Researcher: The target is a CRAL-TRIO domain-containing protein from Euteleosteomorpha: MSVLEPFLRVLSHGGYYGDGMNDIIVFSSCYLPANSLENYQYVMDNLFRYVVGTLELMVTENYVIVYLCAGGQKDKVPGIGWLRECYTTIDRRLRKNLKGFYVVHPTWYIKALITIIKPFISSKFSRKLQFVDSLQDLSHLIPTEHVQIPDCVRQYDQKLSR

The starting nanobody is: QVQLQESGGGLVQPGGSLRLSCAASGSIPSNYVMGWYRQAPGKQREPVAISLSVTLGVYAEPVKGRFTISRDNAQNKVYLQMNSLKPEDTAVYYCWLLQVETLRDSWGQGTQVTVSS

Here is the predicted structure of the unmutated complex.
């Protein structure tokens, strides 16, 4: 657990909407370990367990996932194996209550991967994936008042809206 | 198991060109995509180009207009034509294959590309 301490902010709770019926779960790329980190694989394996375990504890009601891609420079993109295990776990165990999966400020790589895999993942999961180009567009989908938006994401978004 | 073998790396001067090749062998899946990653000294491995189909590729911004990815499905090969090379393109280039139905990837051993005067 102590080795994970710098990275626990990758997953946060962004509040509720719909009369408390929907949890907002935020995954922030900019808080991921850089893939040059010493012991990177060990850290990512333990981070996976933390993310999955936390999601399983949260999923007693409906929820949405907000994947904040901005600020996640090229050195903070997880490998496909890590992402596959997250998808598999969510689709297999947690899909029933998932109402939306918002990919905010998608990078070219994330957009390409999602485009490639979309026909080959479950249609129930696939229909919930949505690219979101700005924080303003996100605010039309969910309330963002209580979402702790990282500074790097906010700065990136402000450059786009100019 | 899928095995990937890169070739075509080397030393080139700025402004020069190289063509990387990668052959896939072994248990080749029915549905796969191929691409290229690179890793510069002291930097992290980063995606460079992904071949979405025989005719369609997508590219990282620093290489758009200079690099072209292409596929030969009959031979299970992918190519990366690298033109107008710059010193910042210096890296080990890795071939990558994604088995789309299983979401499992495979990697080559890498080929060194060095751009220096």
């Amino acid at each position: 657990m102590s080795v994970l301490e710098p990275f626990l902010r990758v997953l946060s709770h962004g509040g509720y909407y719909g009369d408390g019926m929907n949890d907002i779960i935020v995954f922030s790329s900019c808080y991921l370990p850089a893939n040059s980190l010493e012991n990177y694989q060990y850290v990512m394996d333990n981070l996976f367990r933390y993310v999955v375990g936390t999601l399983e504890l949260m999923v007693t009601e409906n929820y949405v996932i907000v994947y904040l891609c901005a600020g996640g420079q090229k050195d903070k993109v997880p490998g496909i194996g890590w992402l596959r295990e997250c998808y598999t776990t969510i689709d297999r165990r947690l899909r029933k209550n998932l109402k939306g999966f918002y990919v905010v400020h998608p990078t070219w790589y994330i957009k390409a991967l999602i485009t490639i895999i979309k026909p080959f993942i479950s249609s129930k999961f696939s229909r919930k994936l949505q690219f979101v180009d700005s924080l303003q567009d996100l605010s039309h989908l969910i309330p963002t008042e209580h979402v702790q938006i990282p500074d790097c994401v906010r700065q990136y978004d402000q450059k786009l809206s100019r | 198991q899928v095995q990937l073998q890169e070739s075509g790396g080397g030393l080139v001067q700025p402004g020069g060109s190289l063509r990387l090749s990668c052959a896939a062998s072994g248990s080749i899946p029915s549905n796969y995509v191929m691409g290229w990653y690179r890793q510069a000294p002291g930097k992290q491995r980063e995606p460079v180009a992904i071949s979405l189909s025989v005719t369609l590729g997508v590219y990282a911004e620093p290489v758009k207009g200079r690099f072209t990815i292409s596929r030969d499905n009959a031979q299970n090969k992918v190519y990366l034509q690298m033109n107008s090379l710059k010193p910042e393109d210096t890296a080990v280039y890795y071939c990558w294959l994604l088995q789309v139905e299983t979401l499992r990837d495979s990697w080559g051993q890498g080929t060194q590309v060095t751009v220096s005067s």

Modeller: Every structure and binding outcome discussed here is a computed prediction, not a measurement.

Researcher: Numbering each chain sequentially, in which direction does the binder mutation Tyr59Leu push binding?

Modeller: Downward, in the prediction, so the starting design remains the running best. This CDR2 position only grazes target Trp108 with either side chain. Elsewhere, binder Gln44 loses its packing against target Ser36, but the local contacts offer no clear cause.

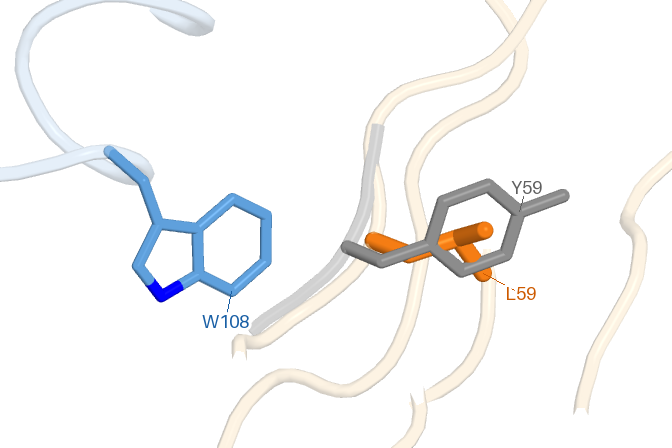
Tyr59Leu beside target Trp108, with the old side chain gray, the new one orange and target residues blue. In every panel, a dashed line is a polar contact in that particular model; some don't hold up in repeat predictions, and the text doesn't count them.

Researcher: Does Leu98Met make this nanobody a better binder?

Modeller: No, it is predicted to be a much worse one. In CDR3, Leu98 just brushes target Ile80 and Ile117. Methionine rests against target Ile80 and Leu113, while binder Val100 loses its packing with target Ile116. The longer side chain may gain contact at the cost of displacing the loop.

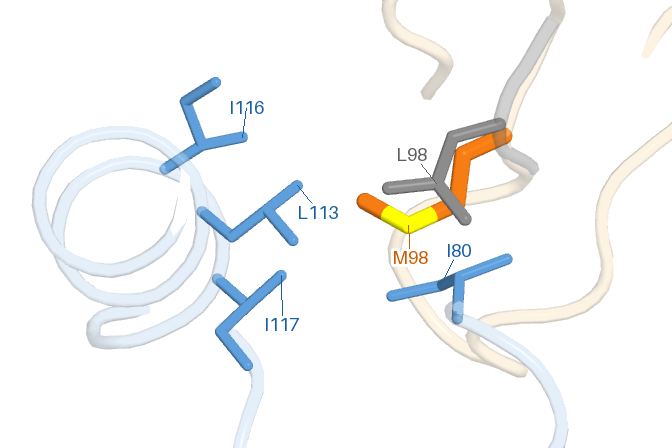
Leu98Met with target Ile80, Leu113, Ile116 and Ile117.

Researcher: Characterise the effect of Leu103Ala on binding.

Modeller: Very unfavourable: predicted binding suffers greatly. Leu103, in CDR3, lies against target Arg84, Tyr87 and Ile117, and its backbone hydrogen-bonds to that arginine. With alanine, the binder cannot be placed reliably. A methyl group probably covers too little of this patch to anchor the loop.

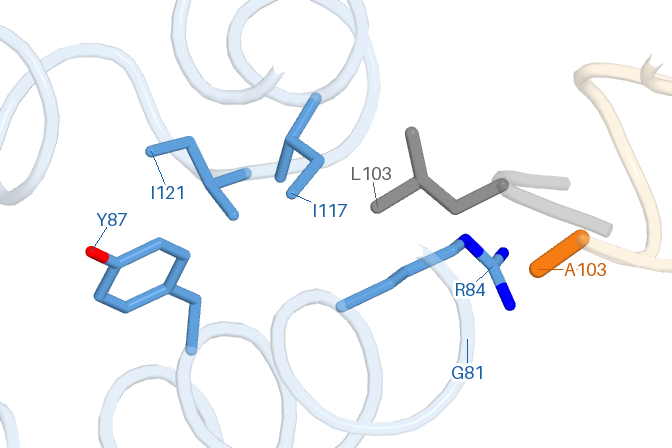
Leu103Ala with target Gly81, Arg84, Tyr87, Ile117 and Ile121.

Researcher: Is binding worse or better with Leu98Ile?

Modeller: Far worse, as modelled. Leucine makes only glancing contact with target Ile80 and Ile117, yet its isomer leaves the binding arrangement uncertain. Isoleucine branches closer to the backbone, so this result and the methionine one suggest that CDR3 depends on leucine's particular shape here.

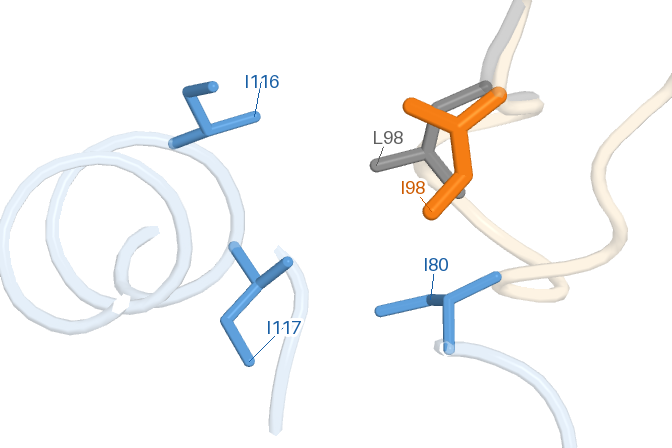
Leu98Ile overlaid on the earlier design's pose, near target Ile80, Ile116 and Ile117.

Researcher: Which way does Asn31Arg move binding?

Modeller: Predicted binding goes down. Both side chains at this CDR1 position sit against target Phe120, so the contacts do not explain the drop. A long, charged residue may be costlier to hold beside that nonpolar ring.

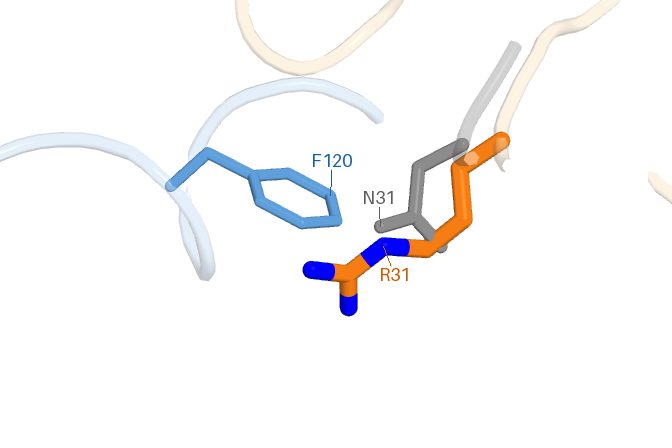
Asn31Arg beside target Phe120.

Researcher: Does the next step, Leu103Gln, give a better binder?

Modeller: No, a far worse one in the prediction. Leucine's fit against target Arg84, Tyr87 and Ile117 gives way to a complex too uncertain to interpret. Glutamine has comparable bulk, but its polar amide is probably a poor substitute for a hydrocarbon tip.

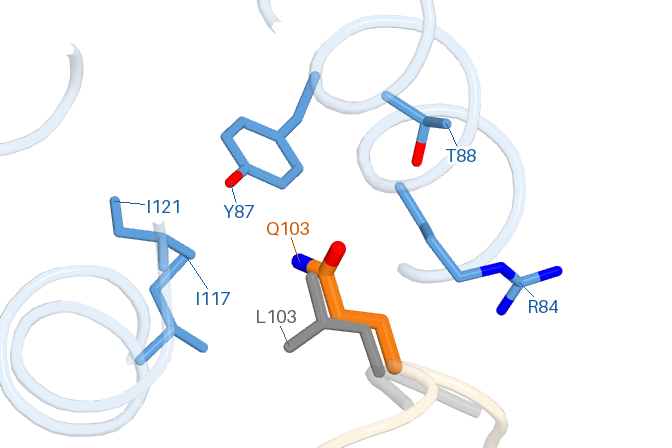
Leu103Gln overlaid on the earlier design's pose, near target Arg84, Tyr87, Thr88 and Ile117.

Researcher: How would you characterise the effect of Tyr59Val?

Modeller: Unfavourable: computed binding suffers. Valine skims target Trp108 just as tyrosine does, leaving the decline unexplained by contacts. Since leucine also does worse, the tyrosine may help support the nanobody's own structure.

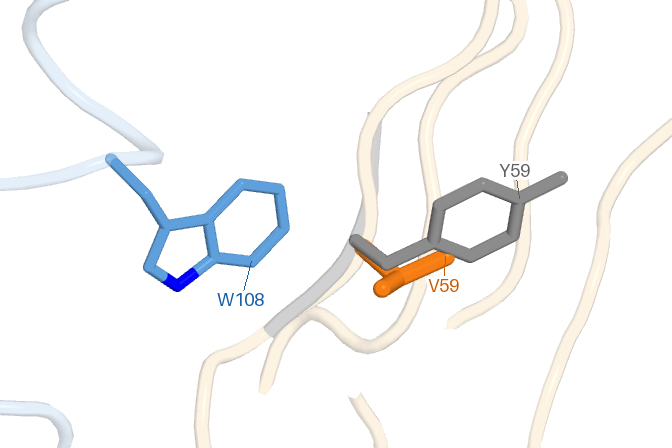
Tyr59Val beside target Trp108.

Researcher: Is binding worse or better with Leu103Gly?

Modeller: Much worse, by prediction, and no dependable bound arrangement emerges. Glycine removes the side chain that meets target Arg84, Tyr87 and Ile117. Its backbone could in principle still form the hydrogen bond, but lost packing and added flexibility likely work against it.

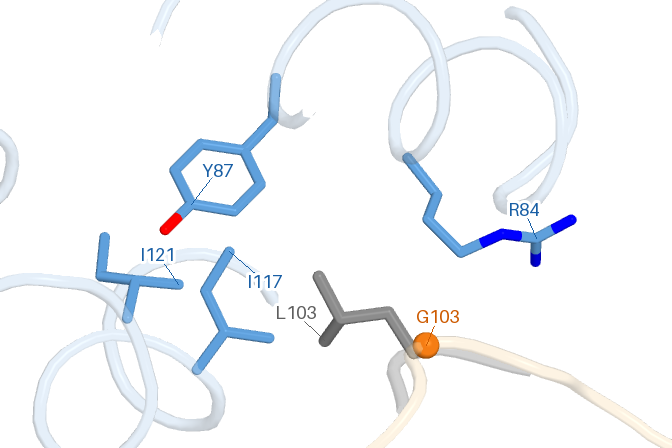
Leu103Gly overlaid on the earlier design's pose, near target Arg84, Tyr87, Ile117 and Ile121.

Researcher: In which direction does Val58Tyr push binding?

Modeller: Sharply downward in the model, so the starting design is still the running best. Valine, in CDR2, leans on target Trp108, and tyrosine reaches target Ala112 as well. However, binder Glu46 and Glu101 lose their packing against target Lys74 and Phe120, respectively, and binder Leu103 loses its backbone hydrogen bond to target Arg84. The large ring may lever the nanobody out of position.

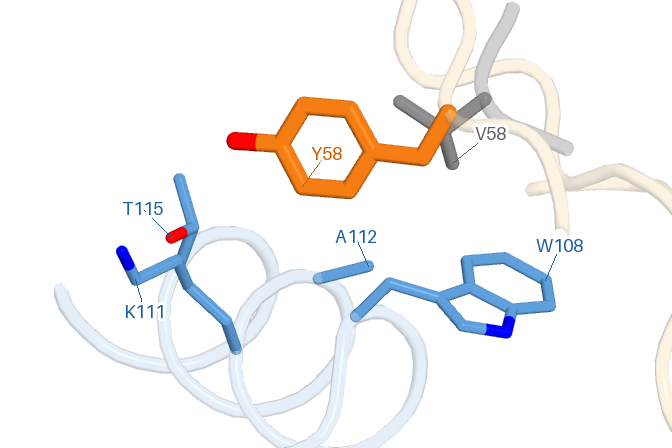
Val58Tyr with target Trp108, Lys111, Ala112 and Thr115.

Researcher: Does Val58Ala make it a better binder?

Modeller: Yes, it is predicted to, and this becomes the running best. Alanine keeps valine's contact with target Trp108. Binder Glu46 again stops packing against target Lys74, so that loss seems tolerable. Together with the tyrosine result, this suggests that space beside the tryptophan is tight and a small side chain fits more comfortably.

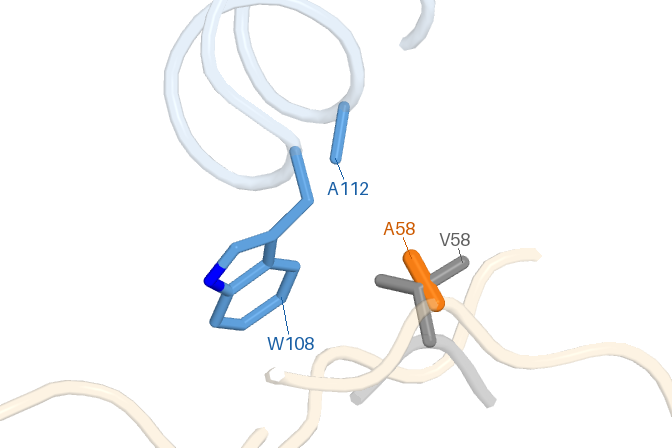
Val58Ala with target Trp108 and Ala112.

Researcher: With Val58Ala carried forward, characterise the effect of Leu103Gly.

Modeller: Strongly unfavourable: predicted binding falls steeply again. In the running best, leucine contacts target Arg84 and Ile117 and keeps its backbone hydrogen bond. With glycine, the binder's placement is unresolved, so the improvement in CDR2 apparently cannot compensate.

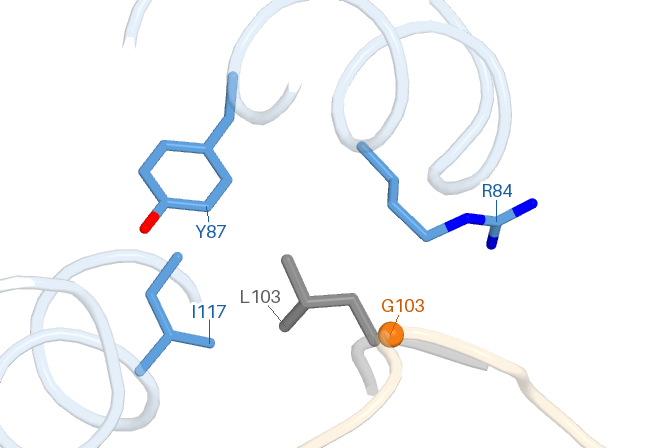
Leu103Gly overlaid on the earlier design's pose, near target Arg84, Tyr87 and Ile117.

Researcher: Is binding worse or better with Trp96Met?

Modeller: Worse, as computed. This CDR3 tryptophan presses against target Leu113, whereas methionine meets target Ile80 instead. Binder Asp105 gains a salt bridge with target Arg84, and binder Val100 loses its packing with target Ile116. The new charge pair seemingly does not repay the loss of a broad, rigid ring.

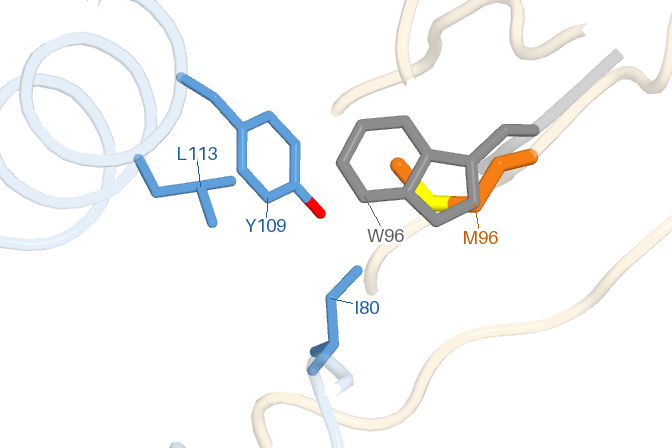
Trp96Met with target Ile80, Tyr109 and Leu113.

Researcher: Which way does Tyr59Asn push binding?

Modeller: A long way down, in the prediction. Contact with target Trp108 is marginal before and after, so the interface gives no explanation. If tyrosine supports the binder's fold, small, polar asparagine may replace it even less well than leucine or valine.

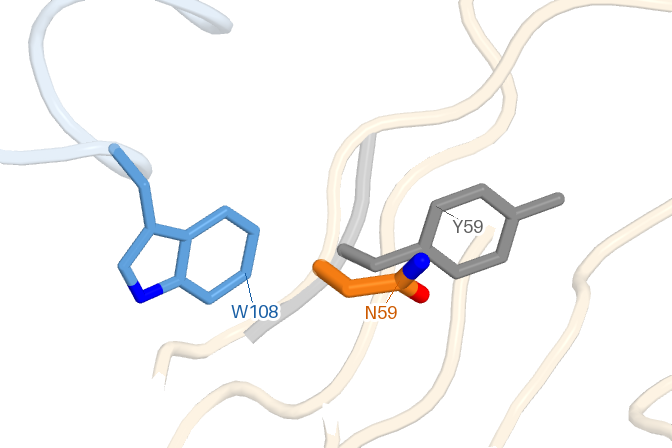
Tyr59Asn beside target Trp108.

Researcher: Does Val33Ser make a better binder?

Modeller: Yes, predicted binding improves, and the mutation joins Val58Ala in the running best. Serine preserves this CDR1 position's contact with target Ile116. Binder Ile50 and Leu52 now settle against target Ala112, while binder Leu52 and Val100 give up packing with target Ile116. Serine shows no new hydrogen bond to the target, so the benefit may come from its smaller size letting CDR2 reseat on the helix.

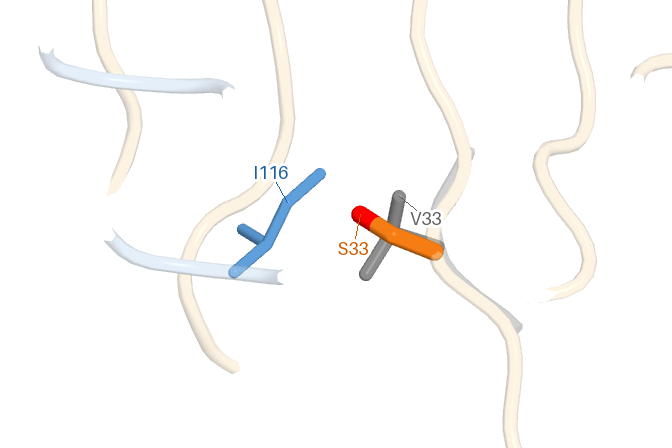
Val33Ser beside target Ile116.

Researcher: Characterise the effect of Leu103Tyr on that design.

Modeller: Highly unfavourable: modelled binding suffers badly. Tyrosine retains leucine's backbone hydrogen bond and its contacts with target Arg84, Tyr87 and Ile117, and adds target Thr88. But neighbouring binder Arg104 no longer lies against target Arg84. The ring may be too bulky for the loop to sit well, despite touching more of the target.

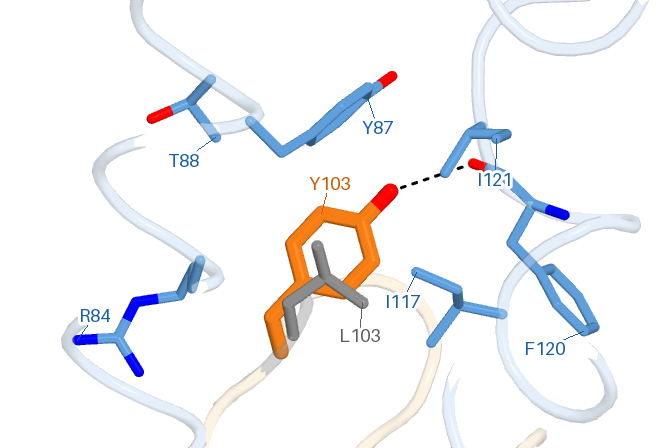
Leu103Tyr with target Arg84, Tyr87, Thr88, Ile117, Phe120 and Ile121.

Researcher: Is binding worse or better with Asp105Asn?

Modeller: It is predicted to be far worse. The CDR3 aspartate rests against target Ile80, which asparagine scarcely reaches. The two are similar in size, so charge may matter: aspartate could offset the repulsion between binder Arg104 and target Arg84.

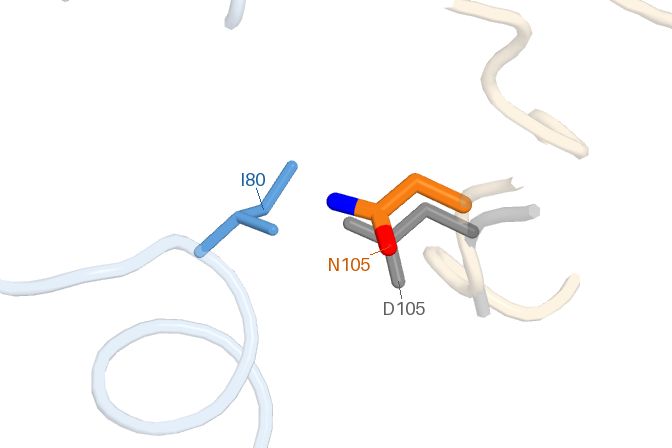
Asp105Asn beside target Ile80.

Researcher: Which design is best overall?

Modeller: The one carrying Val33Ser and Val58Ala. Its predicted binding is far better than the starting design's, and its interface is modelled with confidence.

Its sequence is: QVQLQESGGGLVQPGGSLRLSCAASGSIPSNYSMGWYRQAPGKQREPVAISLSVTLGAYAEPVKGRFTISRDNAQNKVYLQMNSLKPEDTAVYYCWLLQVETLRDSWGQGTQVTVSS

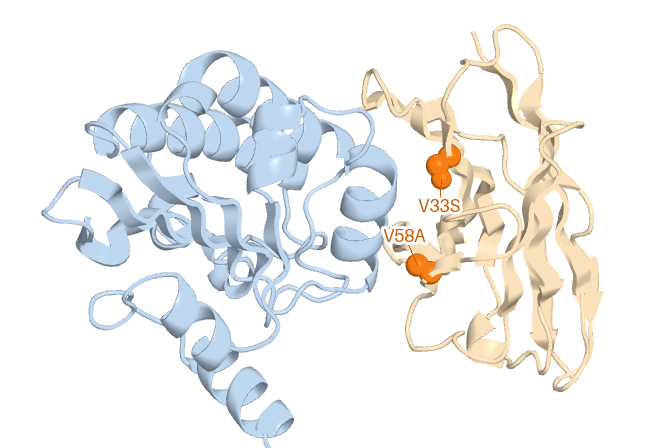
The whole final complex, with the target pale blue, the binder pale orange and the Val33Ser and Val58Ala side chains as orange spheres.

Researcher: What does this target want from a binder?

Modeller: The predictions favour a close, largely nonpolar fit along its helices. Binder Tyr37, Pro47, Ile50, Leu52, Ala58 and Ala60 cover the patch formed by target Trp108, Tyr109 and Ala112, while binder Asn31, Val100 and Glu101 gather around target Phe120. In the framework, binder Tyr37 and Gln44 hydrogen-bond to target Tyr109 and the Asn35 backbone, and binder Glu46 forms a salt bridge with target Lys74, though no step mutates those three binder residues.

In CDR3, the predictions favour a medium-sized hydrophobic leucine at 103, against target Arg84, Tyr87 and Ile117, over smaller, polar or aromatic replacements. They also favour the broad tryptophan at 96, leucine at 98 and negatively charged aspartate at 105. Elsewhere in the binder, they prefer small side chains, serine at 33 and alanine at 58.

They argue against a large ring at binder position 58, arginine at 31, and treating Tyr59 or Leu98 as free to change simply because they make little contact with the target.